Nanobody variants against a DUF952 domain-containing protein

The binder covers a largely hydrophobic surface where a helical stretch of the target lies beside a loop, with a glutamate and a glutamine at its margins. The target is a DUF952 domain-containing protein from a Chloroflexota bacterium, and the sequence may be just one domain of it. The binder is a 113-residue nanobody, numbered sequentially along its chain rather than by an antibody scheme.

Target sequence: MADITYHGVPQPYWNALAPAEPYVPPDFEREGFIHCTDGSEAISIILTQYHKEDAGEWLVLSIDKSRIAAPVKYEDPAGIFPHVYGPLNRDAIVDVKPIGRASDGTFLLPG

Starting nanobody: EVQLVESGGGVVQPGGSLRLSCVASRIDYILPFVAWYRQTPGNQRDWLATIIGRDTTKYADSVKGRFTVSRDNAKNTVYLQMNSLRPEDTALYYCRDELNDYWGQGTLVTVSS

Modelled complex:
Amino acid sequence: MADITYHGVPQPYWNALAPAEPYVPPDFEREGFIHCTDGSEAISIILTQYHKEDAGEWLVLSIDKSRIAAPVKYEDPAGIFPHVYGPLNRDAIVDVKPIGRASDGTFLLPG
Amino acid sequence: EVQLVESGGGVVQPGGSLRLSCVASRIDYILPFVAWYRQTPGNQRDWLATIIGRDTTKYADSVKGRFTVSRDNAKNTVYLQMNSLRPEDTALYYCRDELNDYWGQGTLVTVSS
């Protein structure tokens, strides 16, 4: 049974990356870790909170936590938001799907 | 600014039940990510339960199986159902909007014979 966490990324950014290179998100240099979210409804709520006004297409990565090579740390009391401290190895990414949006920019459940 | 308002606290015997409610002070303010905490005098607030959306819930080990967090989206209300209450559950109970860091004033729960 896979233990899945989720990460959202703008589609143009993802499409511009070299597919063989470990993934880093756009804000990785500033923050030093990758934000992930346990729960498919939770990722849509988090993306809406922070990116509702960011126009364009987004993707959600499904990430198998058991395959992540970099250190993973939960820093929230509920254990919902793992932080990945390093570039994400591509073989940990088990699915990549577009995420839909309502007309007001709200992110819908991943399909 | 938004304030959260807890209600439903009171005095109950051991083994009893209470349901706490959490609402925002603004009727149009949506609470998609709420957690419950409790505090006894002289101690830090302890995390109890979290709800994100409808389906994502998490519980502290100390309350798992006894407490249930839920929401009624039509009423924009988050609930904490507390069953099988024990004297060590006596505390001031708070809800928190985890996205915007808004807290309520707390509602007192006393479990006593």
């Amino acid at each position: 049974m896979a233990d899945i966490t989720y990460h959202g990324v703008p589609q143009p950014y993802w499409n511009a990356l070299a597919p063989a290179e470990p993934y880093v998100p756009p804000d990785f240099e500033r923050e030093g870790f990758i934000h992930c979210t346990d729960g498919s409804e939770a990722i849509s709520i988090i993306l809406t909170q922070y990116h509702k006004e960011d126009a364009g297409e987004w993707l959600v990565l499904s990430i198998d936590k058991s395959r992540i090579a970099a250190p993973v740390k939960y820093e929230d009391p509920a254990g919902i938001f793992p932080h990945v401290y390093g570039p994400l190895n591509r073989d940990a990414i088990v699915d990549v799907k577009p995420i839909g949006r309502a007309s007001d920019g709200t992110f819908l459940l991943p399909g | 600014e938004v304030q959260l308002v807890e209600s439903g606290g009171g005095v109950v015997q051991p083994g009893g039940s209470l349901r706490l409610s959490c609402v925002a002070s603004r009727i149009d303010y949506i609470l998609p990510f709420v957690a419950w905490y409790r505090q006894t005098p002289g101690n830090q607030r302890d995390w109890l339960a979290t709800i994100i959306g409808r389906d994502t819930t998490k519980y502290a080990d100390s309350v798992k199986g006894r407490f249930t967090v839920s929401r009624d989206n039509a009423k924009n209300t988050v609930y904490l159902q507390m069953n099988s209450l024990r004297p060590e559950d006596t505390a001031l109970y708070y809800c928190r909007d985890e996205l915007n860091d808004y807290w309520g004033q707390g509602t007192l729960v006393t479990v006593s014979s």

The helical part of the site comprises target Glu41, Ala42, Ile45, Ile46, Gln49 and Tyr50, and the loop runs from Pro77 to Phe81, with Asp38 nearby. All structures are computer models, and all binding effects are predicted from them, not measured. Each variant is made from the running best and compared with it.

Variant 1. Phe33 to Asp, in CDR1, probably makes a far worse binder. The phenylalanine rests against target Ile46 and Phe81, whereas with aspartate the model cannot place the nanobody reliably. A short, charged side chain is presumably costly to bury among these hydrophobic neighbours. Phe33 stays.

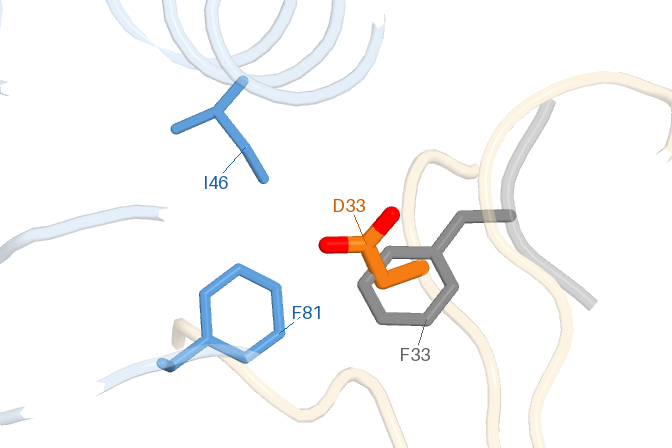
Phe33 to Asp beside target Ile46 and Phe81, with the old side chain in gray, the new one in orange and target residues in blue. Dashes in these pictures mark polar contacts in a single prediction; the discussion ignores those that don't recur across predictions.

Variant 2. Given Leu99 to Lys in CDR3, the model expects essentially unaltered binding. Leucine lies against target Gln49, and lysine reaches Tyr50 as well. Elsewhere, binder Pro32 meets target Gln49 and binder Thr56 meets target Ala42, with no evident benefit. Lysine's flexible hydrocarbon stem may stand in for leucine at this polar margin. Leu99 is kept.

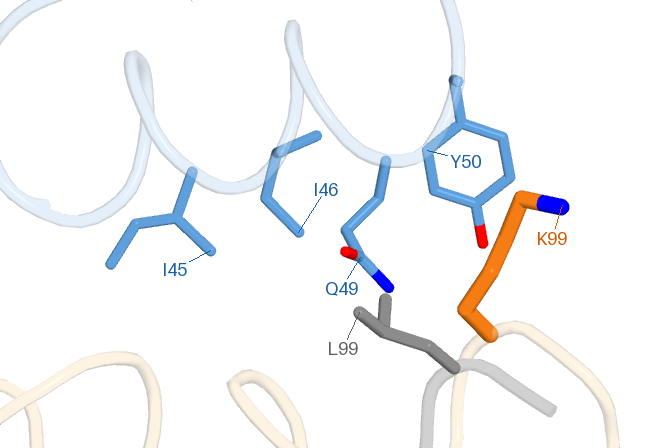
Leu99 to Lys near target Ile45, Ile46, Gln49 and Tyr50.

Variant 3. Replacing Gly53 with Leu in CDR2 weakens predicted affinity. Glycine only grazes target Glu41 and Ile45, while leucine presses against both and against Leu109. Binder Phe33 picks up target Ile80, but the backbone of binder Asp55 loses its hydrogen bond to target Glu41. The added bulk may push CDR2 out of position, and the glycine is retained.

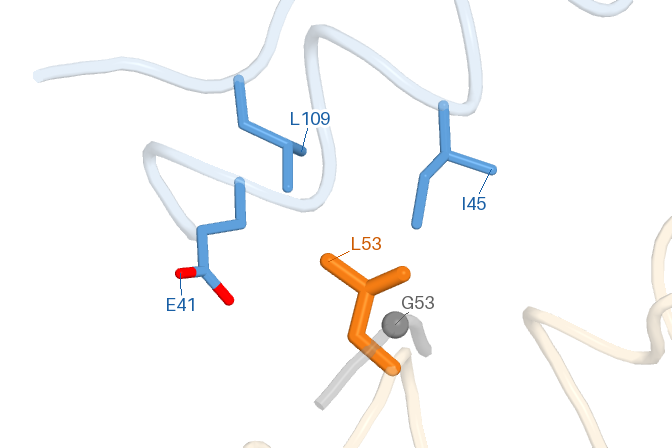
Gly53 to Leu among target Glu41, Ile45 and Leu109.

Variant 4. Ile52 to Leu, also in CDR2, probably gives a better binder. Isoleucine sits among target Ala42, Ile45 and Ile80. Leucine keeps these partners and in this model also touches Phe81, while binder Thr56 settles against target Ile80. The two side chains are equal in size, so leucine's branching farther from the backbone may simply fit this hydrophobic spot better. This variant becomes the running best.

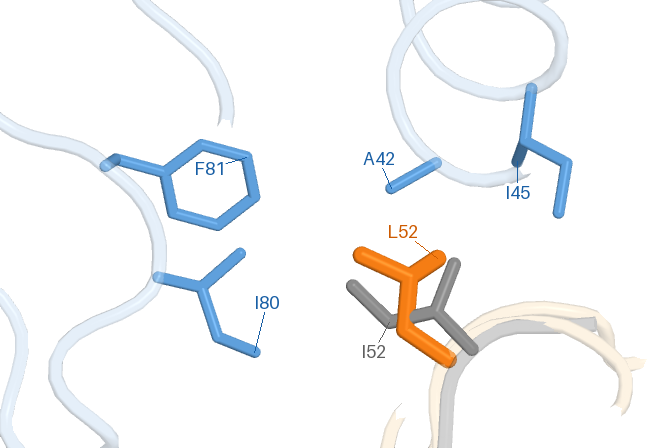
Ile52 to Leu among target Ala42, Ile45, Ile80 and Phe81.

Variant 5. With Lys58 to Arg in CDR2, binding is expected to stay about the same. Both side chains lie along Ala78 and Ile80 of the target loop. Each has a long stem and a positive tip, so they plausibly do the same job. Lys58 remains.

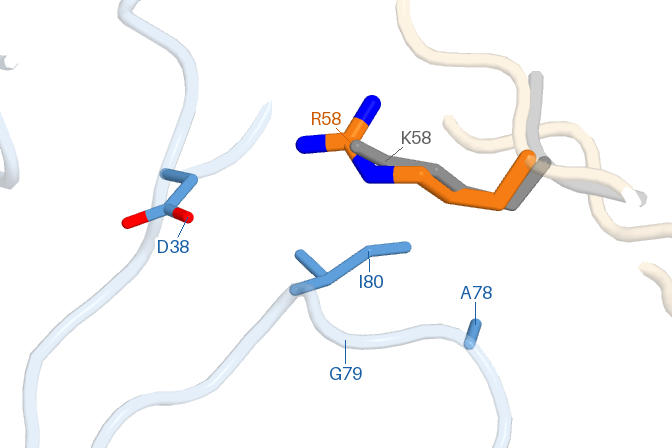
Lys58 to Arg near target Asp38, Ala78, Gly79 and Ile80.

Variant 6. Lys58 to Ser lowers predicted affinity. Serine still touches target Ala78 and hydrogen-bonds to its backbone, and the backbone of binder Leu99 gains a bond to target Gln49. However, serine falls short of target Ile80, which lysine and arginine both cover. The new bonds apparently do not make up for the lost length, or perhaps the lost charge, and the replacement is dropped.

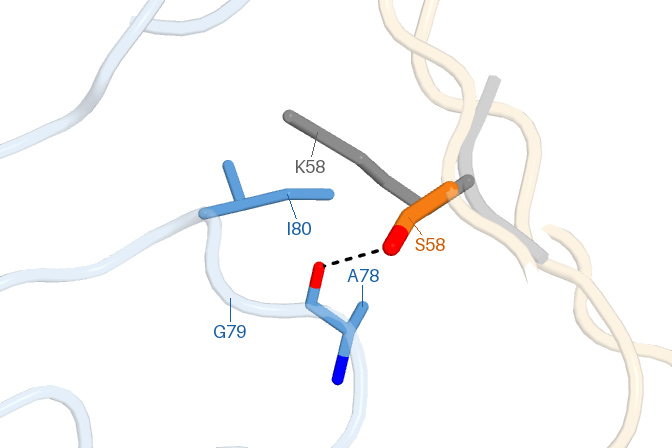
Lys58 to Ser beside target Ala78, Gly79 and Ile80.

Variant 7. Thr56 to Val, in CDR2, is probably a step down in binding. Both residues touch target Ile80, so the contacts do not explain the difference. Valine has nearly the same shape but lacks the hydroxyl, which may help with solvation or with holding the loop's conformation. Thr56 stays.

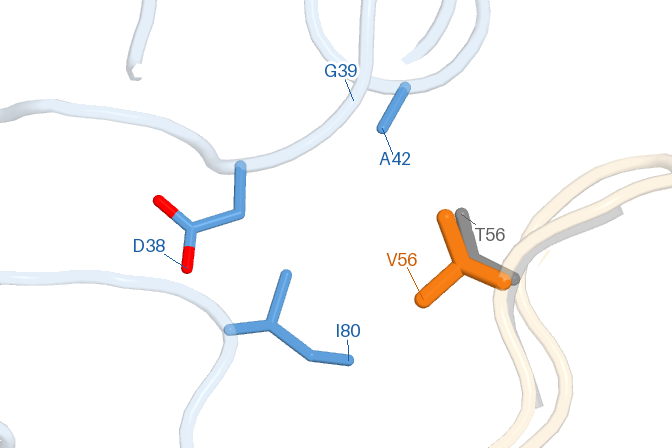
Thr56 to Val near target Asp38, Gly39, Ala42 and Ile80.

Variant 8. Given Thr56 to Pro, the model expects diminished binding. Proline gives up threonine's contact with target Ile80 and finds no lasting partner. Its neighbours rearrange: binder Arg54 leans on target Glu41, while binder Asp55 touches target Gly39, bonds to the Glu41 backbone and no longer sits close to that residue's charge. The lost contact and proline's constrained backbone may outweigh these gains. The running best is unchanged.

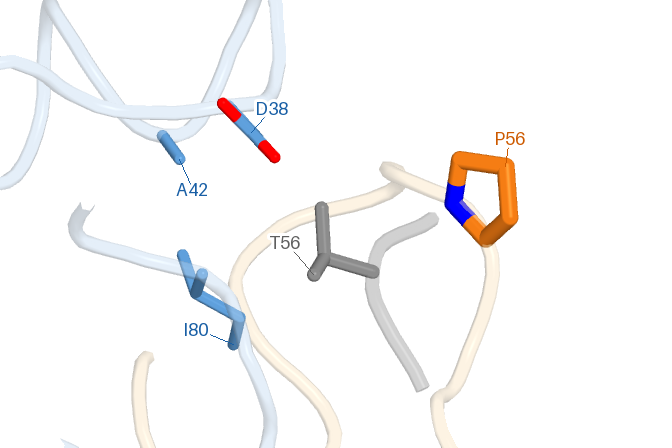
Thr56 to Pro near target Asp38, Ala42 and Ile80.

Variant 9. Changing Asp55 to Ser in CDR2 improves predicted affinity. Aspartate hydrogen-bonds to target Glu41 through its backbone, but also holds a negative charge close to the glutamate's own. Serine keeps the backbone bond and adds one from its hydroxyl. Trading a likely repulsion for a hydrogen bond is a reasonable explanation, and Ser55 joins Leu52 in the running best.

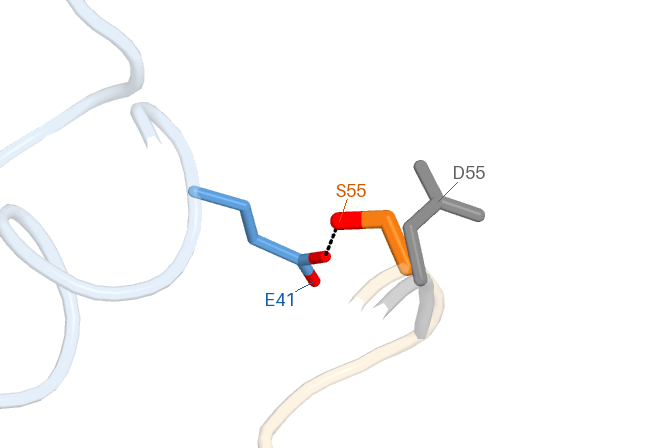
Asp55 to Ser beside target Glu41.

Variant 10. Leu52 to Tyr probably makes a far worse binder. Tyrosine touches target Ala42, Ile45 and Ile80 just as leucine does, but the surrounding interface shifts. Binder Pro32 leaves target Ile45, binder Thr50 leaves target Ala78, and the Ser55 backbone loses its bond to target Glu41. Binder Phe33, Tyr37 and Leu99 gain contacts with target Ile80, Pro77 and Ile46, respectively. The ring seems too large for the space and may unseat the nanobody. Leu52 is kept.

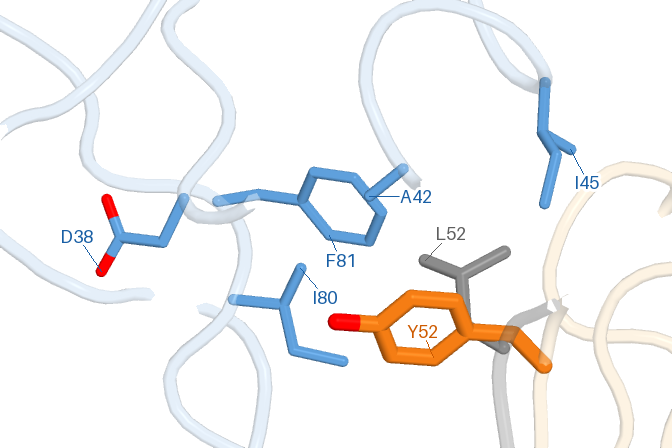
Leu52 to Tyr among target Asp38, Ala42, Ile45, Ile80 and Phe81.

Variant 11. For Leu52 to Ile, a return to the starting residue, the expectation is weaker binding. Both residues meet target Ala42, Ile45 and Ile80. This time it is isoleucine that also reaches Phe81, and binder Phe33 gains target Ile46. The preference for leucine agrees with variant 4, but contact with Phe81 cannot be the reason, which leaves side-chain shape as the likelier one. Leu52 stays.

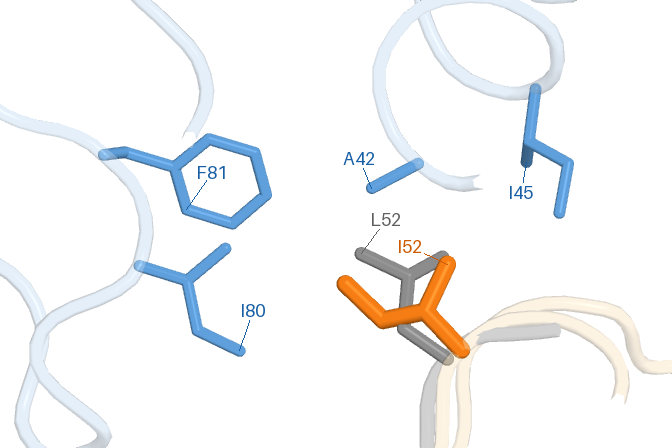
Leu52 to Ile among target Ala42, Ile45, Ile80 and Phe81.

Variant 12. Leu99 to Tyr reduces predicted affinity. Tyrosine keeps leucine's contact with target Gln49, adds hydrogen bonds to that residue and extends to Ile45, while binder Phe33 gains target Ile46. However, binder Asn100 loses its own hydrogen bond to Gln49. Since lysine is tolerated here, the rigid ring may be what disturbs CDR3. The replacement is not carried forward.

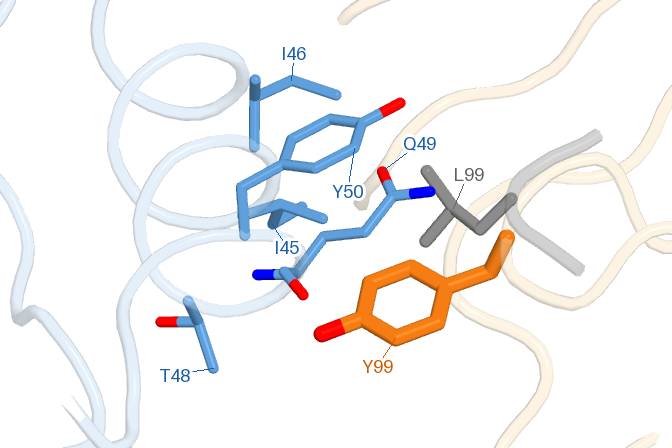
Leu99 to Tyr near target Ile45, Ile46, Thr48, Gln49 and Tyr50.

Variant 13. Ser55 to Arg probably yields a worse binder. The backbone bond to target Glu41 survives, but the hydroxyl's bond is gone, and arginine forms no salt bridge despite its opposite charge. It may be too long to engage a glutamate this close. Ser55 is retained.

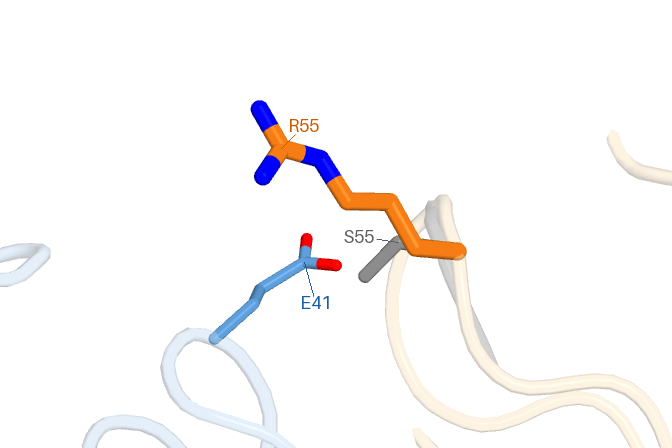
Ser55 to Arg beside target Glu41.

Variant 14. Given Tyr29 to Ser in CDR1, the model expects much the same binding. Neither residue makes lasting contact with the target, which probably explains why removing the ring matters so little. Tyr29 remains.

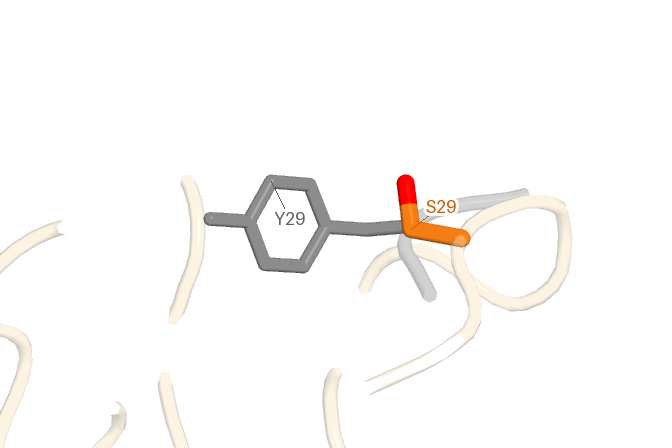
Tyr29 to Ser, with no target residue close enough to be drawn.

Variant 15. Arg54 to Ile, in CDR2, leaves predicted affinity about as it is. In this comparison arginine makes both a backbone hydrogen bond and a salt bridge to target Glu41, and isoleucine keeps only the backbone bond. The salt bridge therefore seems to add little, as is common for charge pairs exposed to water. Arg54 is kept.

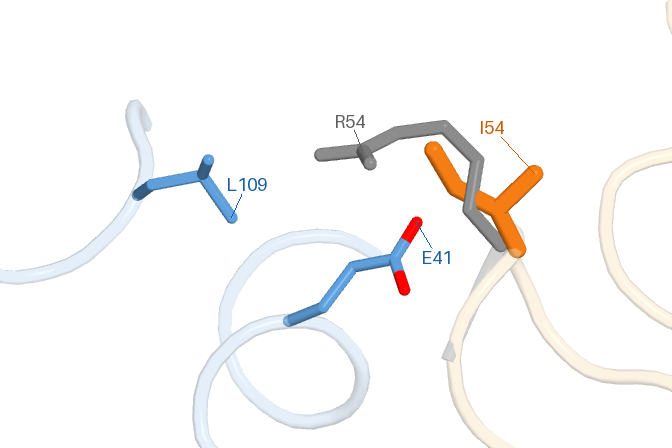
Arg54 to Ile near target Glu41 and Leu109.

Variant 16. Thr56 to Gly is probably far worse for binding. The contact with target Ile80 disappears, and neighbouring binder Ser55 loses both its backbone and side-chain bonds to target Glu41. Glycine may leave the loop too flexible to present that serine. Together with the valine and proline results, this suggests that threonine supports the shape of CDR2 as well as touching the target. Thr56 stays.

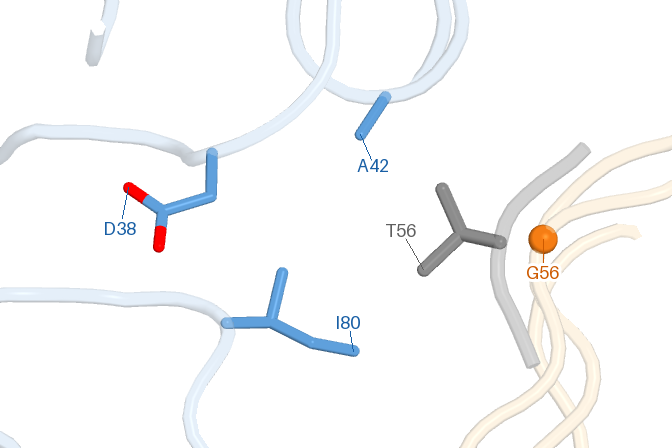
Thr56 to Gly near target Asp38, Ala42 and Ile80.

Variant 17. With Pro32 to Lys in CDR1, the model expects improved binding. Both residues lie against target Ile45, and the adjacent binder Phe33 now also contacts target Ile46. Removing proline may let CDR1 settle more comfortably, and a positive charge may suit this acidic target. The cause is uncertain, since lysine forms no salt bridge and the Ile46 contact also appears in variants 11 and 12, which fare worse. Lys32 enters the running best.

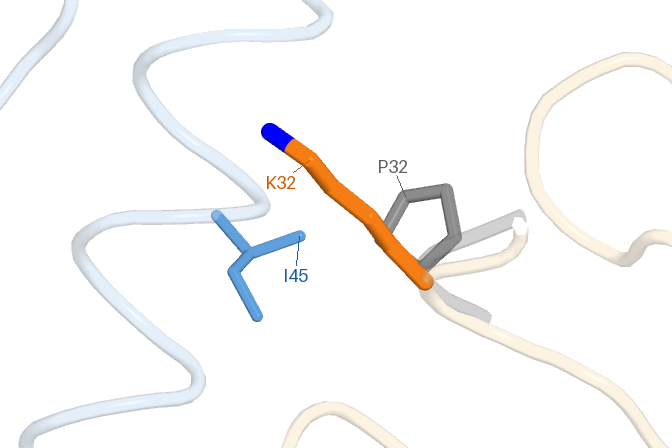
Pro32 to Lys beside target Ile45.

Variant 18. Ser55 to Thr leaves predicted affinity roughly level. Like serine, threonine hydrogen-bonds to target Glu41 through both backbone and side chain. The shared hydroxyl appears to be what matters, with the extra methyl group making little difference. Ser55 is retained.

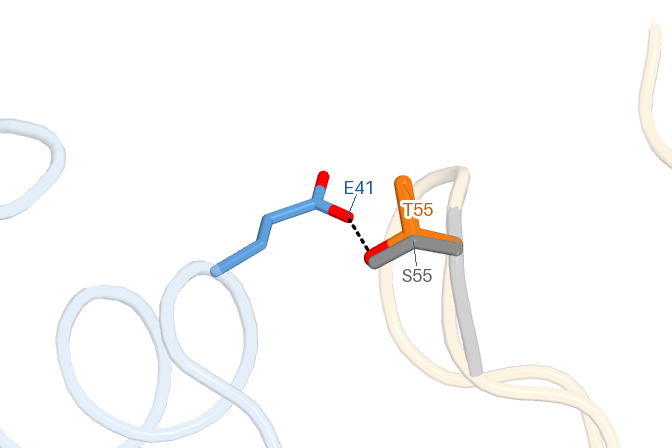
Ser55 to Thr beside target Glu41.

The best design overall is variant 17, which carries Pro32 to Lys, Ile52 to Leu and Asp55 to Ser. It is predicted to bind far better than the starting nanobody, and its interface is modelled with confidence.

Final nanobody: EVQLVESGGGVVQPGGSLRLSCVASRIDYILKFVAWYRQTPGNQRDWLATILGRSTTKYADSVKGRFTVSRDNAKNTVYLQMNSLRPEDTALYYCRDELNDYWGQGTLVTVSS

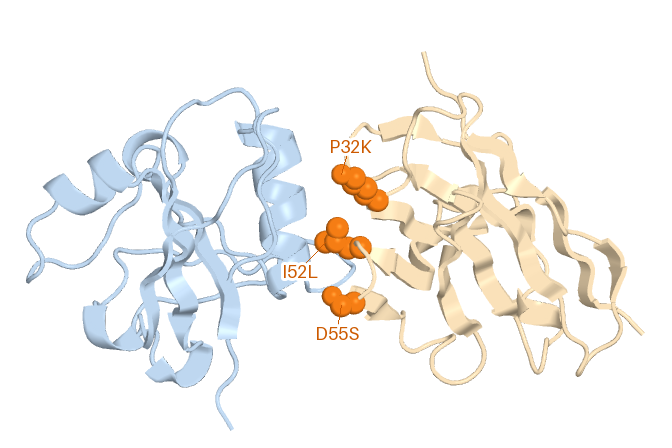
The whole final complex, with the target in pale blue, the binder in pale orange and the side chains that differ from the start as orange spheres.

Against this target, the predictions favor well-fitted hydrophobic contacts at the centre. Binder Phe33 covers target Ile46 and Phe81, and leucine at 52 suits Ala42, Ile45 and Ile80 better than isoleucine does. Lysine is preferred to proline at 32, beside target Ile45. Along the target loop, the favored residues are threonine at 56 and a long, positive lysine or arginine at 58. Binder Trp47 and Thr50 also cover this loop, though neither is varied.

At the polar margins, the predictions favor serine or threonine at 55 for hydrogen bonding to target Glu41, and leucine or lysine at 99, with binder Asn100 bonded to target Gln49. Binder positions 29 and 54 tolerate the replacements tried. The choices to avoid, by these predictions, are aspartate at 33, aspartate or arginine at 55, a short serine at 58, valine, proline or especially glycine at 56, and added bulk such as tyrosine at 52 or 99 or leucine in place of Gly53.